The target was the UPF0102 protein Jden_0993 from Jonesia.

Target sequence: MTTRTYTLGQTGETYAAQWLQKRGYAILERNWRAAYPMRGEIDIIARDGATLVIVEVKTRTTQHCGHPSEAVTPRKLTQLRRLAAAWLTHAGVRPRELRFDVISVLAPSNRYATPTNEWHIDHLKDVRP

Starting minibinder: MKFETYREELPPEKAFKLIRKKLKEKPDYIEEYYNPNIDNLILFLYYKGRIEVFFFKPNEKEYKKLLKEIQ

Structure prediction before any mutation:
């Protein structure tokens, strides 16, 4: 018997991917990292119709619900844009449109008694500097 | 799996013509990602409500010419 412990972030990312799938997104990648020496990773790469969507997942235990001040930092956005270009080269796919999204997952204080599919999600579409 | 809408790589003269047309639409800004080792150029054109992506195979001369166009 093997017991596995997942981090809160890993649980939130898995839920975010499932949440997107239920809403018609195709999940193309999870936790993708470019080849050395490029640093960083993309949490989720998805397809929303004809648009490639780069998704950053932020899992929190405090009640912060989709406020603009909770947006990804400019430095992280720059990193995600570079990683997206690297992924497009790597995968050889040529979408017409791109979008950068943030999914904020709020894990309730009693999260072990609350099924993950009931955790709160704010989906912030088209995040820009 | 391919996207249903899919960009083709264009010959340089057609690519410059298309890009000039898109620049007339006044994107908020443009990012370019060039890898000279494989002559791979990706452009992100930021518009209100969308980011359009373009794919090129320019040599360095063509890339430098394109940079002057988008500055």
């Amino acid at each position: 018997m093997t017991t596995r412990t997942y981090t809160l972030g890993q649980t939130g990312e898995t839920y975010a991917a499932q949440w997107l799938q239920k809403r018609g997104y195709a999940i193309l990648e999870r936790n993708w990292r470019a080849a050395y020496p490029m640093r960083g990773e993309i949490d989720i790469i998805a397809r929303d119709g004809a648009t490639l969507v780069i998704v950053e997942v932020k899992t929190r235990t405090t009640q912060h619900c989709g406020h603009p001040s909770e947006a990804v930092t400019p430095r992280k956005l720059t990193q995600l844009r570079r990683l997206a270009a690297a992924w497009l080269t790597h995968a050889g796919v040529r979408p017409r449109e791109l979008r950068f999204d943030v999914i904020s997952v709020l894990a309730p204080s009693n999260r072990y008694a609350t099924p993950t599919n009931e955790w709160h999600i704010d989906h912030l579409k088209d995040v820009r500097p | 799996m391919k996207f249903e809408t899919y960009r083709e790589e264009l010959p340089p003269e057609k690519a410059f013509k298309l890009i000039r047309k898109k620049l007339k639409e006044k994107p908020d800004y443009i990012e370019e990602y060039y890898n000279p080792n494989i002559d791979n150029l990706i452009l992100f054109l930021y518009y209100k409500g969308r980011i359009e992506v373009f794919f090129f195979k320019p040599n360095e001369k063509e890339y430098k010419k394109l940079l002057k166009e988008i500055q």

All structures and binding outcomes here were computed, with no experimental measurements behind them.

The first candidate changed binder threonine 5 to isoleucine and phenylalanine 55 to glycine. Thr5 had rested against target Ala50 and Arg96, and Phe55 against target Leu88, Arg94 and Pro95. Introduced together, the substitutions were a large setback for predicted binding. No reliable pose emerged. Removing a packed ring from a strand was a plausible cause, though neither substitution was isolated.

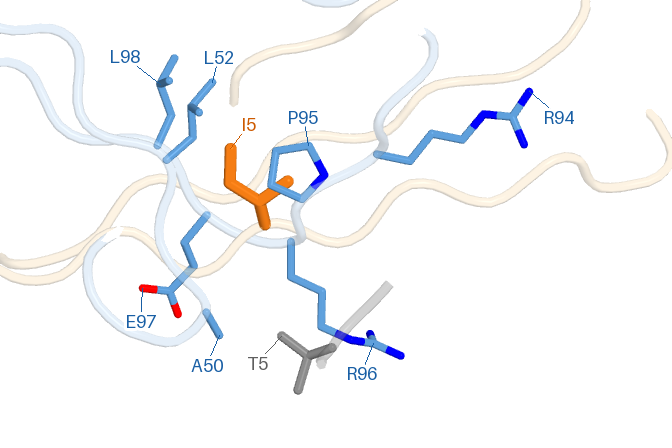
Threonine 5 to isoleucine, overlaid on the earlier pose near target Ala50 and Arg96, with the old side chain gray, the new one orange and target residues blue. Dashes in these pictures mark polar contacts in a single prediction; the text follows the consensus of the predictions, so the two can differ.

Next came binder isoleucine 51 to phenylalanine. Ile51 had paired its backbone with target Leu98 and packed against Leu98 and Phe100. Computed against the running best, the outcome was strongly negative. The complex could not be placed confidently, suggesting that this spot suited a compact, branched hydrophobe better than a rigid ring.

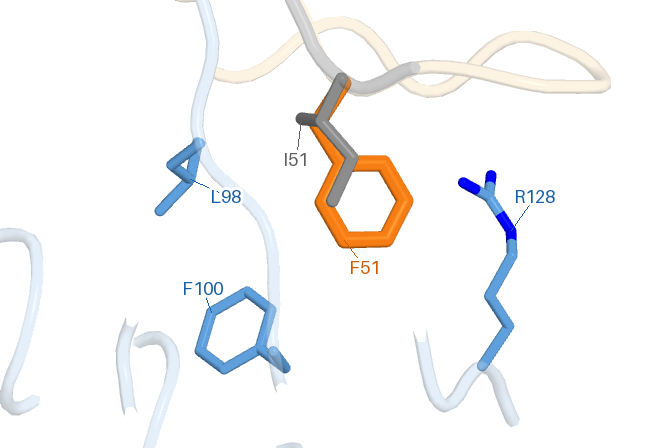
Isoleucine 51 to phenylalanine, with target Leu98 and Phe100.

Another candidate combined binder tyrosine 6 to glutamate with phenylalanine 55 to tyrosine. Tyr6 had touched target Arg94, and Phe55 target Leu88, Arg94 and Pro95. After these substitutions the binder was predicted to bind tighter, and it became the running best. Glu6 lay against Val93 and Arg94, while Tyr55 left Leu88 but hydrogen-bonded to the Pro95 backbone. That bond and an acid beside an arginine could each have helped, although binder Glu9 lost its salt bridge to Arg94.

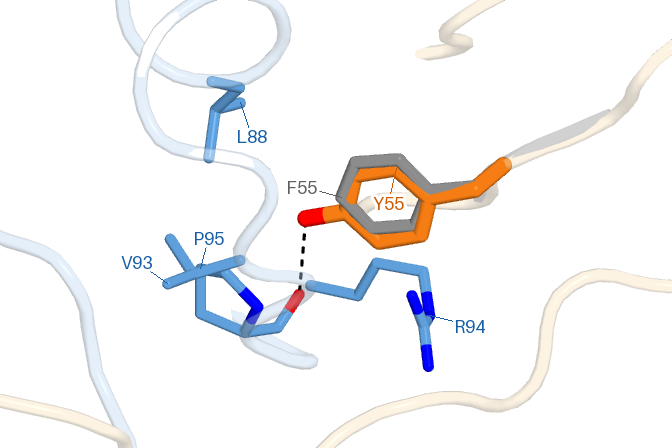
Phenylalanine 55 to tyrosine, with target Leu88, Arg94 and Pro95.

Binder tyrosine 33 to tryptophan came with asparagine 40 to isoleucine. Tyr33 had covered target Arg82 and Ala85, and Asn40 had hydrogen-bonded to target Thr89. Carrying both, the binder was predicted to be much weaker than the running best. Trp33 kept only Ala85, and Ile40, whose side chain cannot hydrogen-bond, just grazed Arg94. Either loss along the target helix could have mattered.

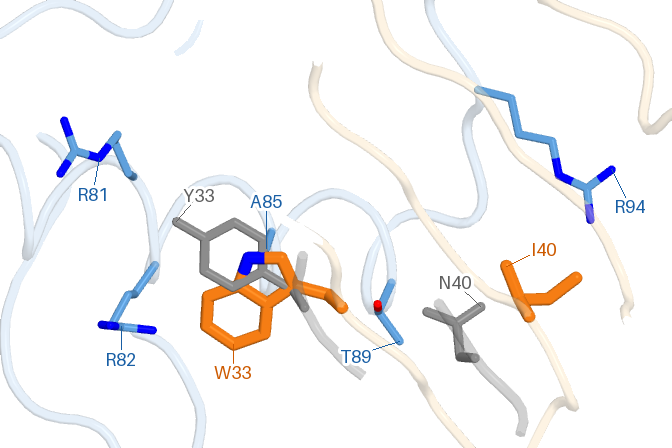
Tyrosine 33 to tryptophan and asparagine 40 to isoleucine, with target Arg82, Ala85 and Thr89.

The following candidate changed binder phenylalanine 3 to leucine and tyrosine 33 to phenylalanine. Phe3 had sat among target Leu28, Arg47, Ala50, Leu52, Val93 and Pro95, and Tyr33 on target Arg82 and Ala85. For this variant, the modelled strength of binding persisted, and the running best stayed. Leu3 found no stable contact, while Phe33 added Arg81. Either the Phe3 contacts mattered less than they appeared to, or gains elsewhere offset them.

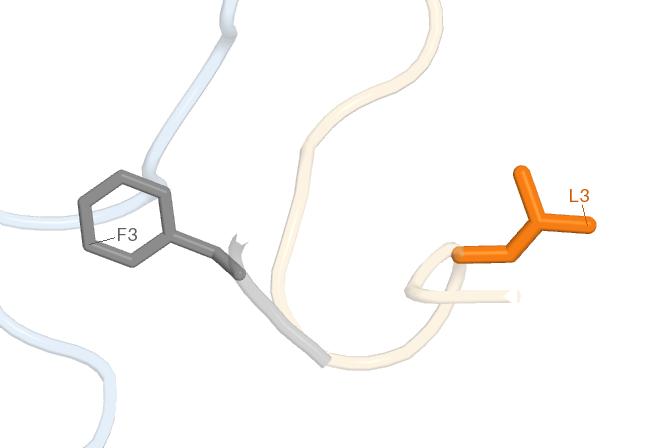
Phenylalanine 3 to leucine, with the old binder overlaid on the new pose and no target residue near enough to draw.

Binder phenylalanine 3 to leucine was then paired with glutamate 6 to tyrosine. Phe3 had occupied the patch around target Leu52, and Glu6 had touched target Val93 and Arg94. The pair left the predicted hold on the target far looser. Leu3 again lacked a steady partner, and Tyr6 only brushed Arg94 and Arg96. Since Leu3 had been tolerated alongside Phe33, suspicion fell on losing Glu6, without proof.

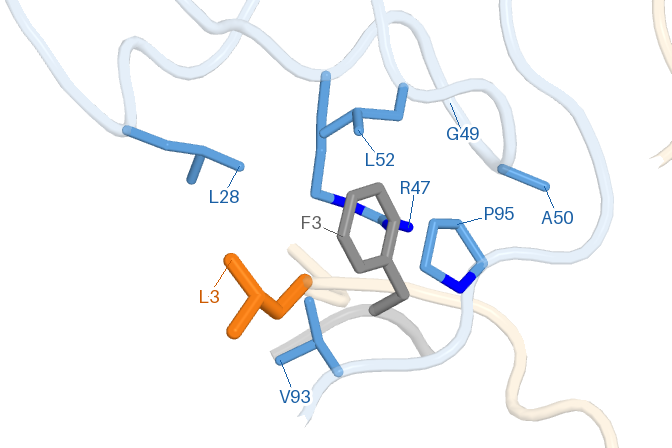
Phenylalanine 3 to leucine, with target Leu28, Arg47, Leu52 and Val93.

Binder glutamate 52 to aspartate accompanied valine 53 to serine. Glu52 had scarcely reached target Arg96, whereas Val53 had paired backbones with it and packed against target Glu97 and Leu98. Introduced into this binder, they were a major setback in the prediction. No dependable pose remained. Both new residues favor strands less than those they replaced, which may have undermined the pairing.

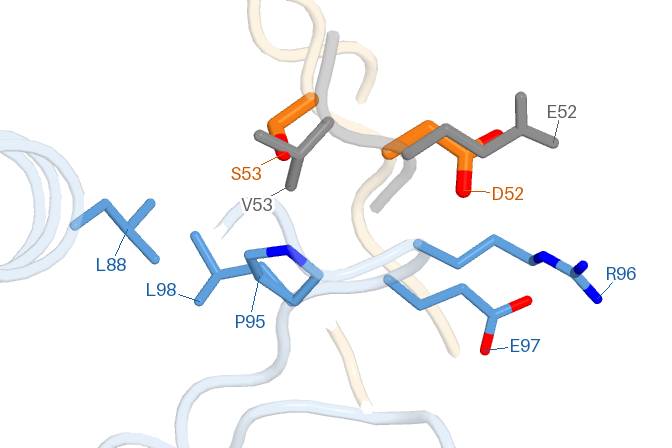
Glutamate 52 to aspartate and valine 53 to serine, with target Arg96, Glu97 and Leu98.

Binder arginine 50 to tyrosine altered a residue with a backbone hydrogen bond to target Arg128. The computed outcome against the running best was sharply negative. Tyr50 kept that bond and packed against target Glu97, so the contacts did not explain the drop. Losing a positive charge near Glu97 was one possibility.

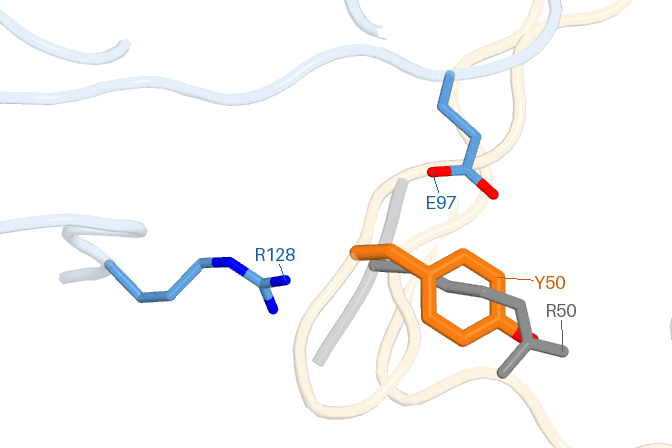
Arginine 50 to tyrosine, with target Glu97 and Arg128.

Binder tyrosine 46 to tryptophan enlarged a ring that had lain against target Arg81 and Arg128. Afterwards the binder was expected to bind about as before, and the substitution was not kept. Trp46 additionally reached Phe100 and Pro129. There was apparently room here, but extra contact brought no clear benefit.

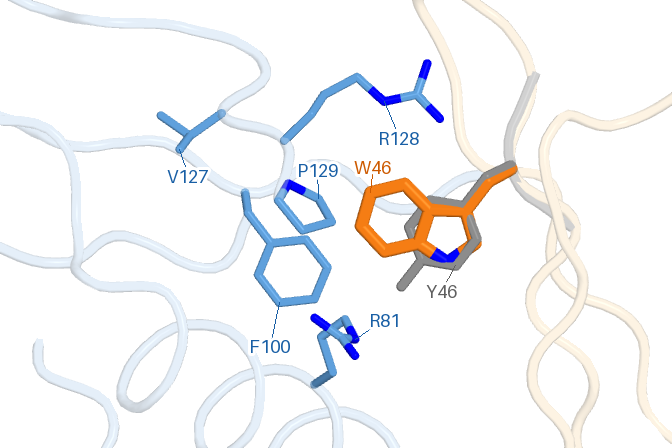
Tyrosine 46 to tryptophan, with target Arg81, Phe100, Arg128 and Pro129.

Binder phenylalanine 44 to threonine replaced a ring packed against target Arg81, Ala85, Leu88 and Leu98. Carrying it, the binder was modelled as far weaker than the running best. Its pose became uncertain, probably because threonine was too small and polar to fill the greasy space between the target's helix and strand.

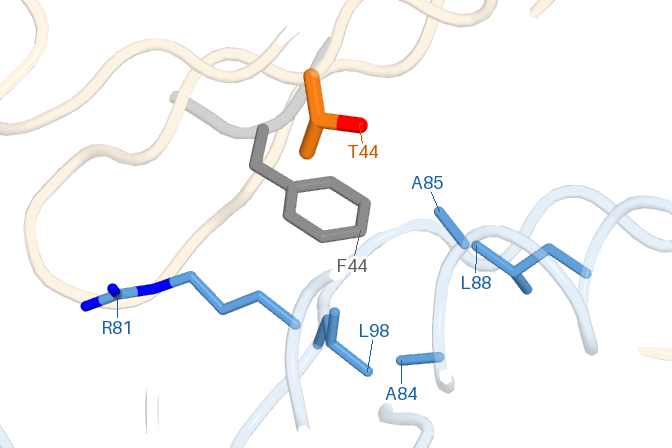
Phenylalanine 44 to threonine, with target Arg81, Ala85, Leu88 and Leu98.

Binder phenylalanine 3 to tyrosine was combined with tyrosine 55 to aspartate. Phe3 had nestled around target Leu52, while Tyr55 had packed on target Arg94 and Pro95 and bonded to the latter's backbone. Predicted binding strength shrank greatly. Tyr3 only skimmed Arg47 and Asp55 only skimmed Arg94, and binder Asn40 lost its bond to target Thr89. An acid near arginine seemed a poor replacement for ring packing, though Tyr3 may have contributed.

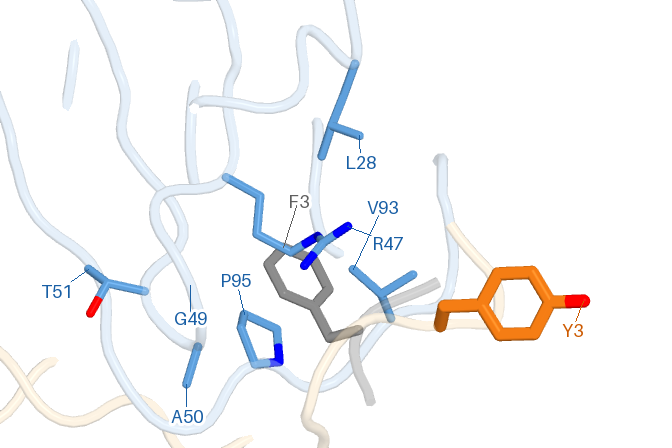
Phenylalanine 3 to tyrosine, with target Leu28, Arg47, Val93 and Pro95.

Binder glutamate 31 to aspartate came with phenylalanine 44 to tyrosine. Glu31 had formed a salt bridge with target Arg81, and Phe44 had spanned target Arg81, Ala85, Leu88 and Leu98. These left the computed hold much looser, with no trustworthy pose. The shorter acid might have missed Arg81, or the hydroxyl might have clashed with its nonpolar surroundings.

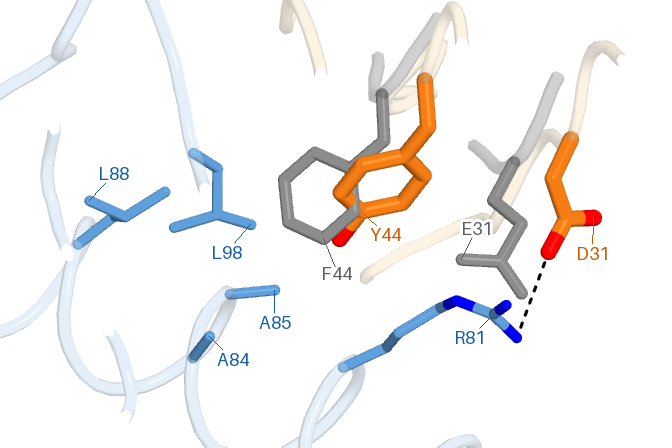
Glutamate 31 to aspartate and phenylalanine 44 to tyrosine, with target Arg81, Leu88 and Leu98.

Binder threonine 5 to glycine removed a loop side chain that had leaned on target Arg96. The substitution was an improvement for predicted binding and joined the running best. Gly5 hardly touched Arg96, while binder Phe3 gained contact with target Thr51. A more flexible loop may have settled better, consistent with the earlier poor showing of the pair containing bulkier Ile5.

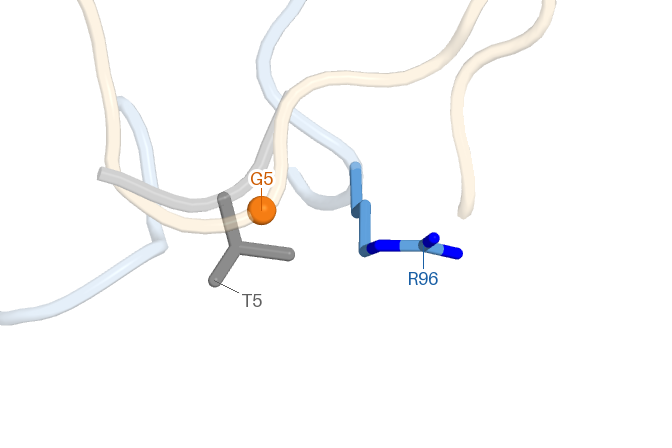
Threonine 5 to glycine, with target Arg96.

Binder glutamate 9 to leucine changed a residue resting on target Arg94. Computed against the running best, the outcome was flat, so Glu9 stayed. Leu9 packed on the same arginine, suggesting that the charge added little here.

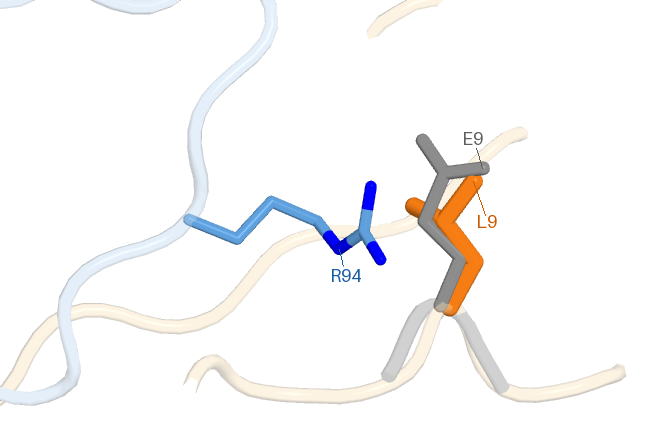
Glutamate 9 to leucine, with target Arg94.

Binder glutamate 8 to proline involved a loop residue in marginal contact with target Arg94. The binder likely bound as before, by prediction, and Glu8 was retained. Pro8 only grazed Arg94 and Arg96, so the position seemed peripheral and tolerant of a stiffer backbone.

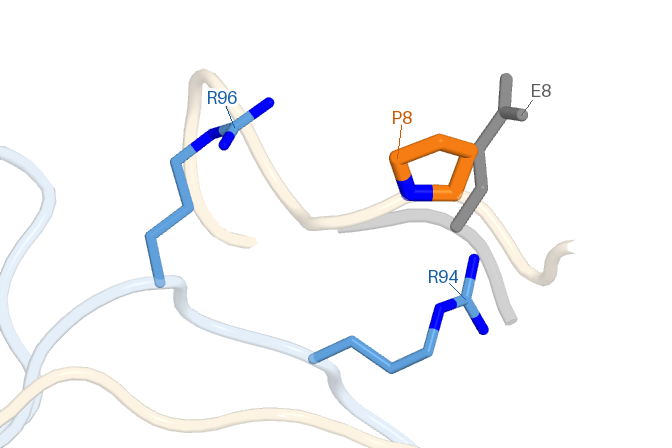
Glutamate 8 to proline, with target Arg94 and Arg96.

Binder tyrosine 33 to tryptophan was paired with tyrosine 55 to tryptophan. Tyr33 had touched target Arg82 and Ala85, and Tyr55 target Arg94 and Pro95. Carrying both, the binder was expected to be much weaker than the running best. Trp55 reached Leu88 but lacked the Pro95 hydrogen bond. As in the other Trp33 candidate, position 33 lost Arg82 and binder Val53 lost target Leu98, hinting that the larger ring disturbed the fit.

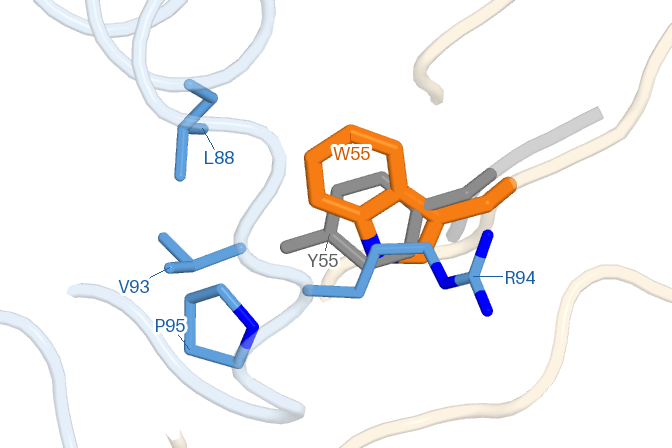
Tyrosine 55 to tryptophan, with target Leu88, Arg94 and Pro95.

Binder isoleucine 51 to arginine put a charge where the side chain had packed against target Leu98 and Phe100. Modelled binding strength fell steeply. Arg51 kept the backbone pairing and formed a salt bridge with target Asp126, but lost Phe100 and sat near the like-charged Arg128, which lost contacts with binder Tyr46 and Arg50. The salt bridge apparently could not replace a snug hydrophobic fit.

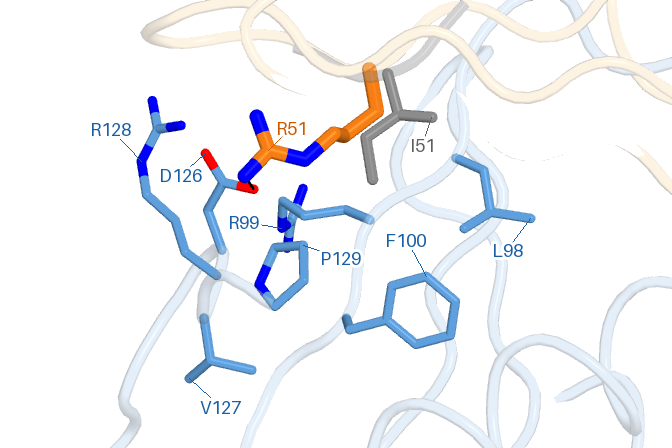
Isoleucine 51 to arginine, with target Leu98, Phe100, Asp126 and Arg128.

The best design overall carried threonine 5 to glycine, tyrosine 6 to glutamate and phenylalanine 55 to tyrosine. It had a confidently modelled interface and was predicted to bind far better than the start.

Final sequence: MKFEGEREELPPEKAFKLIRKKLKEKPDYIEEYYNPNIDNLILFLYYKGRIEVFYFKPNEKEYKKLLKEIQ

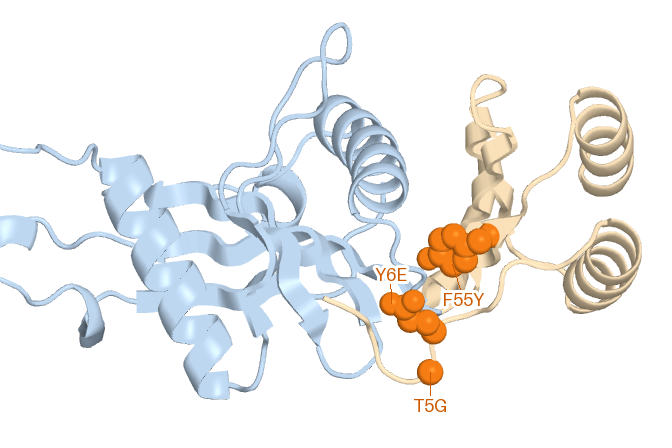
The final complex, with the target pale blue, the binder pale orange and the changed side chains as orange spheres.

The predictions favored a binder strand paired with target Arg96 and Leu98, presenting branched hydrophobes at binder positions 51 and 53, with Phe44 packed between target Leu88 and Leu98. Along the target helix, the better designs kept binder Glu31 on Arg81, tyrosine or phenylalanine at 33, and Asn40 on Thr89. At the target's Arg94 and Pro95 loop, they had binder Gly5, Glu6 and Tyr55, the latter two supported only by combined substitutions. Binder Arg50 appeared worth keeping, while positions 8, 9 and 46 tolerated the changes tried.

The predictions argued against phenylalanine or arginine at binder position 51, threonine at 44 and tyrosine at 50. Less certainly, they disfavored tryptophan at 33, a hydroxyl on Phe44 and removing the ring at 55.